# Substitutions in a minibinder against a TfoX N-terminal domain-containing protein

The target is a TfoX N-terminal domain-containing protein.

Target sequence: MSMPRPDEEMKQFFAAVMPSDPHIHIRPMFGNLAGFINGNMFVGLYGQQIFIRLPEDERSRLVEQEGASLFSPMPGKPMKEYVTLPEQWRETPDTITTWIEQSLQWVSAMPEKIPAKKKPSTKKSKDV

Starting binder: MELNEFEISFLKFIDFLIGSSHPKMREEAKELKEKFLRLKKEGKLTEEIFNEIEMKGFLLQFKYQ

Backbone model:
């Protein structure tokens, strides 16, 4: 069992559909790509699959009505809160951007994650 | 020790996970890194074993989000 890898065309496509928000951080992830907002992952590229993080009602809508699927890199073990966008949406890339923006909006409301080595609240509480 | 591009990419992302604020993610990521380094140094890191370690590292990102 091995990690899939996107080709350069797919990486360029992923970059082109990403929202232009300057607070989005794209990071290489085991030969794939992941997008973060405030330290929380919300979007990624896994081989030829674009996956996004969404609340249950929006995930159910996409799966039931739009041809999306649960994101399951291990068969039968879907990643909680993630959906794989339909492959045919590559022909309508603005649709992909719109749904990435929906994920961005939702995940942006989540608490910020600060790396442990640079977590000032932990250091400040011990200094009191 | 000689590293290919996939092994370098693995180490970069595993180090990102080791910096996580979640203690179980940090510990499990450290264990994967230690296993990788030991097997690589011993000449026992086959492609199949590396792929297993790499996938476990990928799944960690979702396990403790």
């Amino acid at each position: 069992m091995s990690m899939p890898r996107p080709d350069e065309e797919m990486k360029q496509f992923f970059a082109a559909v990403m929202p232009s928000d300057p607070h989005i951080h794209i990071r290489p992830m085991f030969g794939n790509l992941a997008g973060f907002i405030n330290g929380n992952m919300f979007v990624g590229l896994y081989g030829q699959q674009i996956f996004i993080r969404l609340p249950e009602d929006e995930r159910s809508r996409l799966v039931e009505q739009e041809g999306a699927s649960l994101f399951s890199p291990m068969p039968g073990k879907p990643m909680k809160e993630y959906v794989t966008l339909p492959e045919q949406w590559r022909e309508t890339p603005d649709t992909i951007t719109t749904w990435i923006e929906q994920s961005l909006q939702w995940v942006s409301a989540m608490p910020e994650k600060i790396p442990a080595k640079k977590k000032p609240s932990t250091k400040k509480s011990k200094d009191v | 020790m000689e590293l290919n591009e996939f092994e370098i990419s693995f180490l970069k992302f595993i180090d990102f996970l080791i910096g996580s604020s979640h203690p179980k993610m940090r510990e499990e990521a450290k264990e994967l890194k230690e296993k990788f380094l030991r097997l690589k140094k011993e000449g026992k890191l086959t492609e199949e074993i590396f792929n297993e370690i790499e996938m476990k590292g990928f799944l960690l990102q979702f396990k403790y989000q």

All structures and binding changes here come from computational prediction, and none is measured.

## Trial 1: arginine in place of Gln61

Problem: Gln61, on the binder's third helix, rests against target Phe36 and Met41. If the parent, meaning the best design so far, acquires arginine here, which way does predicted binding move?

Solution: Probably nowhere, so the parent stays. Arginine keeps target Met41 but loses Phe36 and sits near Lys113, whose like charge may offset any benefit.

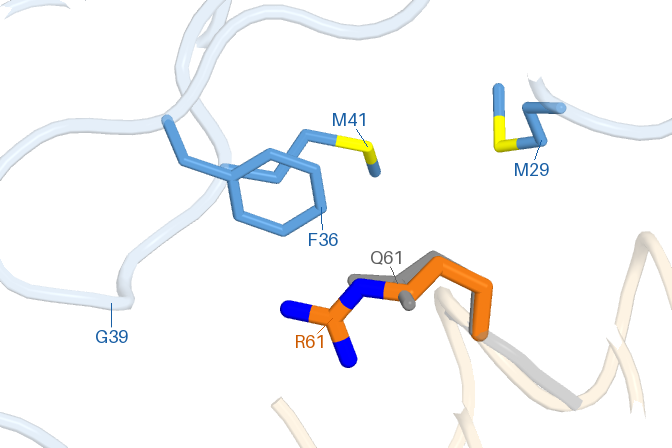
Arginine (orange) in place of binder Gln61 (gray), with target Met29, Phe36 and Met41 (blue). In every panel, a dashed line is a polar contact in that particular model; the discussion ignores those that don't recur across predictions.

## Trial 2: isoleucine in place of Phe13

Problem: Phe13, on the binder's first helix, contacts target Arg27, Met29 and Phe30. Does isoleucine here strengthen binding?

Solution: No, predicted binding stays about the same, and the parent is kept. Isoleucine holds target Met29 and Phe30 but not Arg27. Contacts elsewhere are both gained and lost, and may roughly cancel.

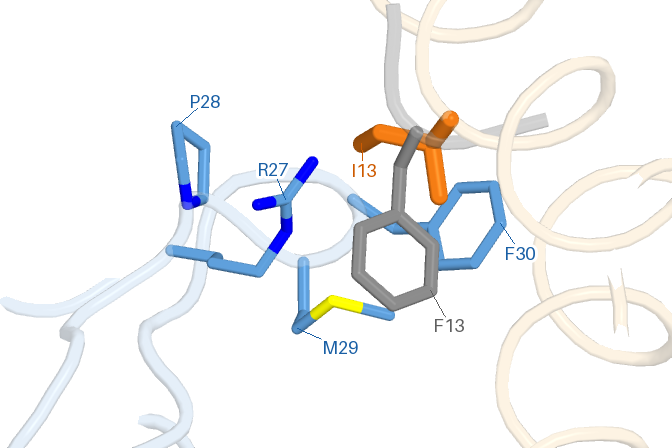
Isoleucine in place of binder Phe13, with target Arg27, Pro28, Met29 and Phe30.

## Trial 3: isoleucine in place of Phe58

Problem: Phe58, on the binder's third helix, nestles among target Met3, Met29, Phe30, Tyr46, Phe71 and Pro73. What happens to affinity when isoleucine is introduced?

Solution: Predicted affinity holds steady, and the parent is unchanged. Isoleucine no longer reaches target Phe71 or Pro73 but retains the rest, suggesting that a smaller hydrophobic side chain can do the essential work.

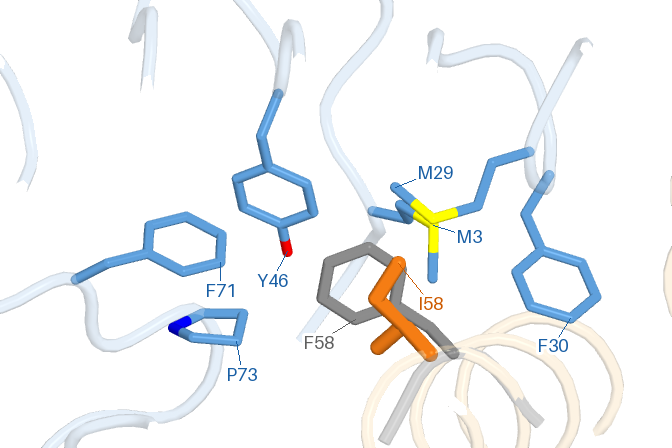
Isoleucine in place of binder Phe58, with target Met3, Met29, Phe30, Tyr46, Phe71 and Pro73.

## Trial 4: tryptophan in place of Gly57

Problem: Gly57, on the binder's third helix, only grazes target Phe30. True or false: the tryptophan variant binds less tightly than the parent.

Solution: True, it is predicted to bind far less tightly and is dropped. Tryptophan meets target Met29, while binder Phe58 loses target Phe30. The bulky ring probably takes up room needed for a close fit.

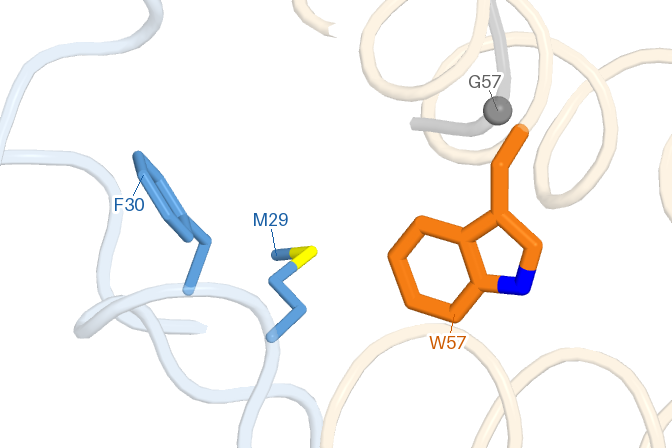
Tryptophan in place of binder Gly57, with target Met29 and Phe30.

## Trial 5: methionine in place of Phe62

Problem: Phe62, on the binder's third helix, sits among target Met41, Phe51, Phe71, Met79 and Tyr82. Is the design a worse binder with methionine here?

Solution: Yes, its computed binding is far worse, so phenylalanine stays. Methionine keeps these contacts except target Phe51. This pocket, rich in aromatic residues, seems to need a broad, rigid ring that a flexible chain cannot imitate.

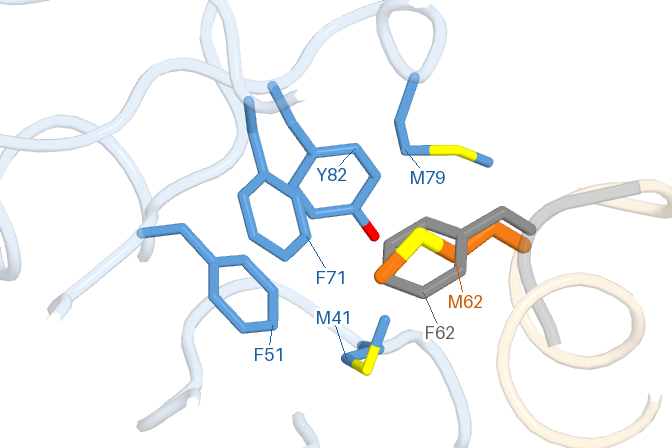
Methionine in place of binder Phe62, with target Met41, Phe51, Phe71, Met79 and Tyr82.

## Trial 6: leucine in place of Phe10

Problem: Phe10, on the binder's first helix, leans on target Phe30. Is the leucine variant affinity-enhancing, affinity-reducing or neutral?

Solution: Affinity-enhancing in the prediction, and it becomes the parent. Leucine still contacts target Phe30, and binder Ile14 now joins it. The smaller side chain may let the helix settle more snugly around that ring.

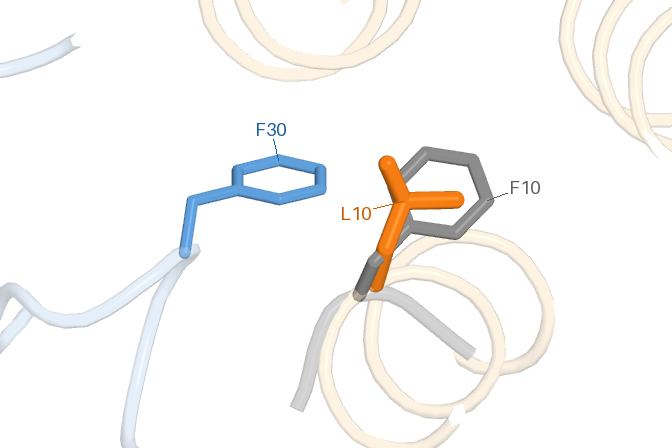
Leucine in place of binder Phe10, with target Phe30.

## Trial 7: tyrosine in place of Ser9

Problem: Ser9, on the binder's first helix, makes no consistent contact with the target. If the parent acquires tyrosine here, which way does binding move?

Solution: Downward, the prediction says, so serine stays. Tyrosine merely brushes target Pro28. Other contacts shift, with some gains, but binder Phe13, Ile14 and Phe16 lose target Arg27, Phe30 and Phe36, respectively. The added bulk probably disturbs how the helix lies.

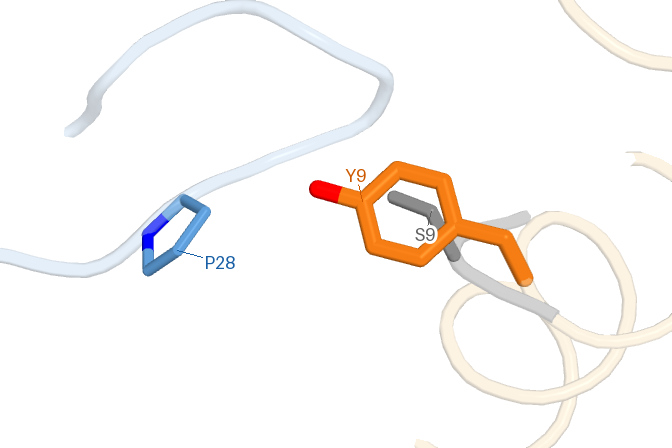
Tyrosine in place of binder Ser9, with target Pro28.

## Trial 8: glycine in place of Phe62

Problem: Binder Phe62 occupies the pocket formed by target Met41, Phe51, Phe71, Met79 and Tyr82. Does glycine here strengthen binding?

Solution: No, predicted binding gets far weaker, and the substitution is discarded. The variant cannot be placed reliably on the target, so its contacts are unknown. Removing the side chain presumably empties the pocket, and glycine may also loosen the helix.

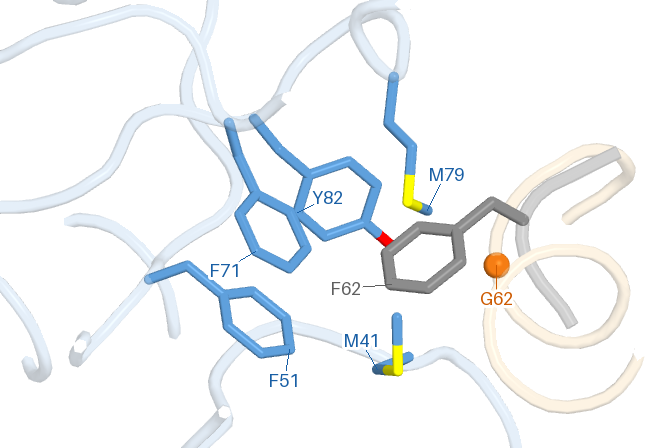
Glycine in place of binder Phe62, with target Met41, Phe51, Phe71, Met79 and Tyr82.

## Trial 9: aspartate in place of Phe58

Problem: Binder Phe58 touches target Met3, Met29, Phe30, Tyr46, Phe71 and Pro73. What happens to affinity when aspartate takes its place?

Solution: Predicted affinity falls sharply, and the parent stands. No trustworthy bound arrangement emerges. A likely cause is the cost of stripping water from a charged group to bury it among largely nonpolar side chains.

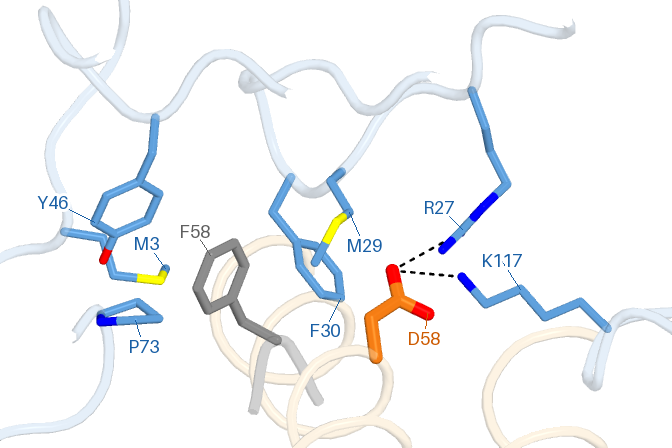
Aspartate in place of binder Phe58, with target Met3, Met29, Phe30, Tyr46 and Pro73.

## Trial 10: tyrosine in place of Ser20

Problem: Ser20, in a binder loop, lightly touches target Ala116. True or false: the tyrosine variant binds less tightly than the parent.

Solution: True, modelled binding is much weaker, so serine remains. Tyrosine skims target Phe36, Gly39, Pro115 and Ala116 without settling against any. These faint contacts do not explain so large a loss.

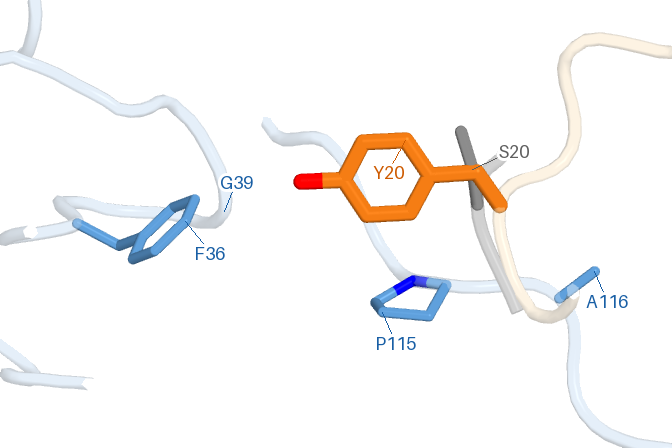
Tyrosine in place of binder Ser20, with target Phe36, Gly39, Pro115 and Ala116.

## Trial 11: tryptophan in place of Gly57, alongside Leu10

Problem: The parent now carries Leu10, and its Gly57 still only grazes target Phe30. Is this design a worse binder with tryptophan at position 57?

Solution: Yes, it is predicted to bind far worse, and glycine is retained. Tryptophan presses on target Met29 and Phe30, but binder Ile14, Phe16 and Met55 lose target Phe30, Phe36 and Met74, respectively. The ring appears to gain its contacts at the expense of the surrounding fit.

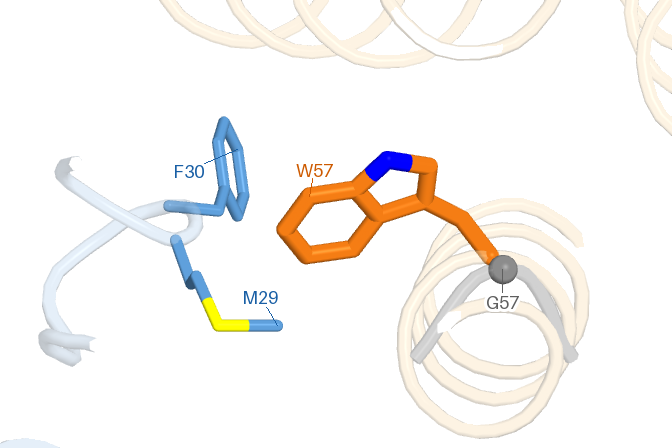
Tryptophan in place of binder Gly57, with target Met29 and Phe30.

## Trial 12: phenylalanine in place of Gln61

Problem: Binder Gln61 lies against target Phe36 and Met41. Should the phenylalanine variant be classed as affinity-enhancing, affinity-reducing or neutral?

Solution: Affinity-reducing, as computed, so it is set aside. Phenylalanine touches the same partners, while binder Ile14, Met55 and Gln65 lose target Phe30, Met74 and Arg53, respectively. Although its neighbours are hydrophobic, the rigid ring may nudge the binder out of position.

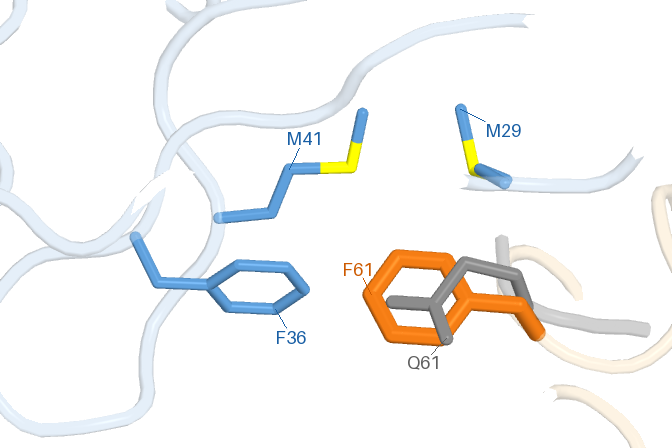
Phenylalanine in place of binder Gln61, with target Met29, Phe36 and Met41.

## Trial 13: asparagine in place of Gly57

Problem: Binder Gly57 is just within reach of target Phe30. Supposing the parent acquires asparagine here, which way does binding move?

Solution: Steeply downward in the prediction, and the parent is kept. Asparagine finds no lasting target contact, and binder Phe13 and Ile14 lose target Arg27 and Phe30, respectively. Since both a modest polar side chain and tryptophan do badly, lack of space is the likely problem.

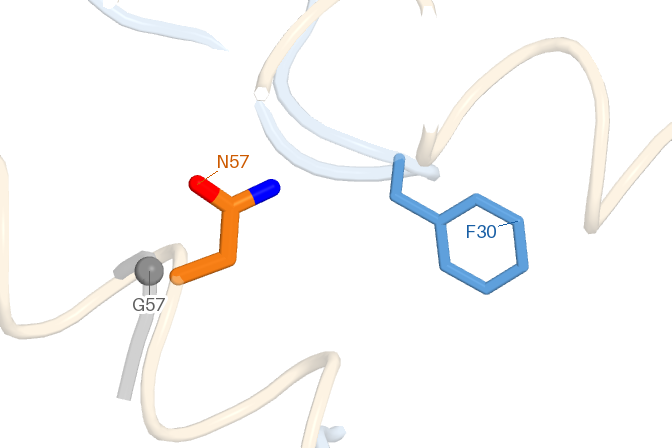
Asparagine in place of binder Gly57, with target Phe30.

## Trial 14: tyrosine in place of Phe13

Problem: Binder Phe13 lies along target Arg27, Met29 and Phe30. Does tyrosine here strengthen binding?

Solution: Yes, it strengthens predicted binding, and this variant, which retains Leu10, becomes the parent. Tyrosine preserves those contacts and adds target Pro28. Its hydroxyl shows no hydrogen bond to the target, so fuller coverage of this strand is a plausible reason.

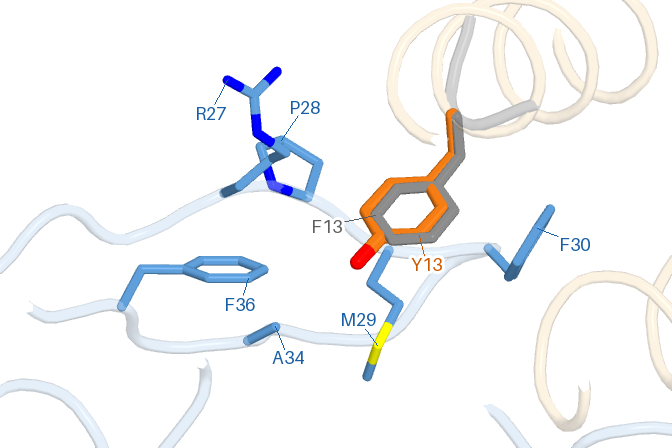
Tyrosine in place of binder Phe13, with target Arg27, Pro28, Met29 and Phe30.

## Trial 15: leucine in place of Phe58

Problem: In the new parent, Phe58 still contacts target Met3, Met29, Phe30, Tyr46, Phe71 and Pro73. What happens to affinity when leucine is introduced here?

Solution: Computed affinity holds steady, and the substitution is not carried forward. Leucine gives up only target Phe71. As with isoleucine, nonpolar bulk seems to matter more here than an aromatic ring.

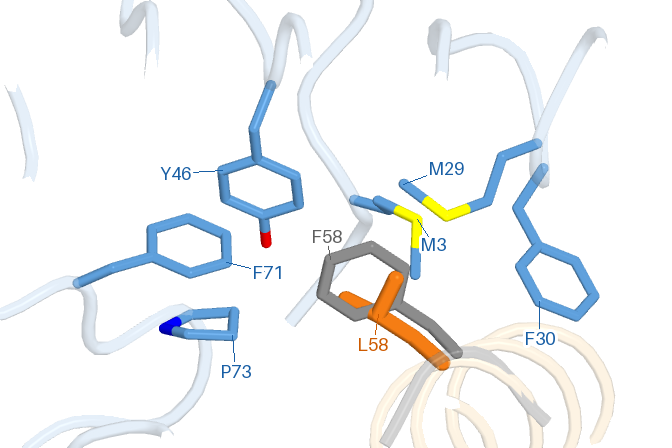
Leucine in place of binder Phe58, with target Met3, Met29, Phe30, Tyr46, Phe71 and Pro73.

## Trial 16: tyrosine in place of Phe58

Problem: Binder Phe58 has the same target neighbours, including Met29, Phe30 and Tyr46. True or false: the tyrosine variant binds less tightly than the parent.

Solution: True, it is expected to bind less tightly, so phenylalanine stays. Tyrosine loses target Met29. Despite some new contacts elsewhere, binder Tyr13 and Ile14 lose target Arg27 and Phe30, respectively. The hydroxyl may be too polar, or add too much length, for this hydrophobic site.

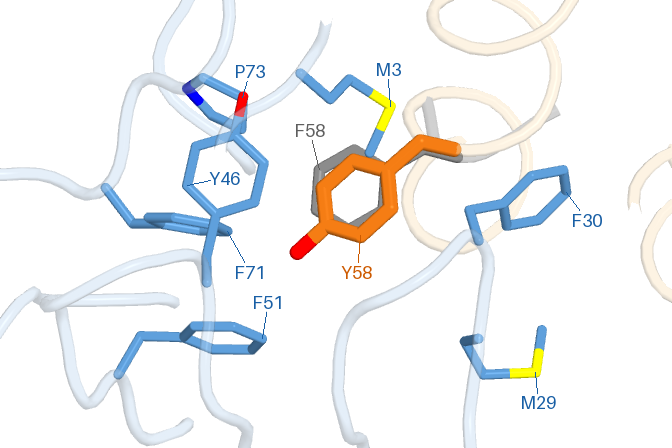
Tyrosine in place of binder Phe58, with target Met3, Met29, Phe30, Tyr46, Phe71 and Pro73.

## The final design and what this target wants

The best design has leucine in place of Phe10 and tyrosine in place of Phe13. It is predicted to bind far better than the starting binder, and its interface is modelled with confidence.

Final binder: MELNEFEISLLKYIDFLIGSSHPKMREEAKELKEKFLRLKKEGKLTEEIFNEIEMKGFLLQFKYQ

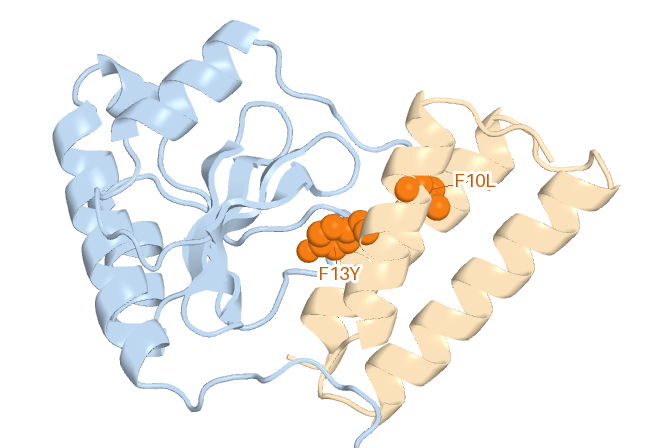
The whole final complex, with the target pale blue, the binder pale orange, and binder Leu10 and Tyr13 as orange spheres.

The predictions favor a hydrophobic centre built on binder positions 58 and 62. Position 62 prefers phenylalanine, which reaches target Phe51 in a pocket of aromatic residues and methionines. Position 58 is more tolerant, accepting phenylalanine, leucine or isoleucine about equally.

On the binder's first helix, they favor Leu10 and Ile14 against target Phe30, and Tyr13 along the target's stretch from Arg27 to Phe30. Polar contacts complete the modelled interface, though no trial tests them directly. Binder Glu54 forms a salt bridge with target Arg5, and binder Gly19 and Gln65 hydrogen-bond to the target backbone at Ala116 and Lys80, respectively.

The predictions also favor keeping glycine at binder position 57. They disfavor methionine or glycine at 62, aspartate or tyrosine at 58, tyrosine at 9 or 20, and phenylalanine at 61. Against this target, refining the fit of existing contacts looks more promising than adding large rings around them.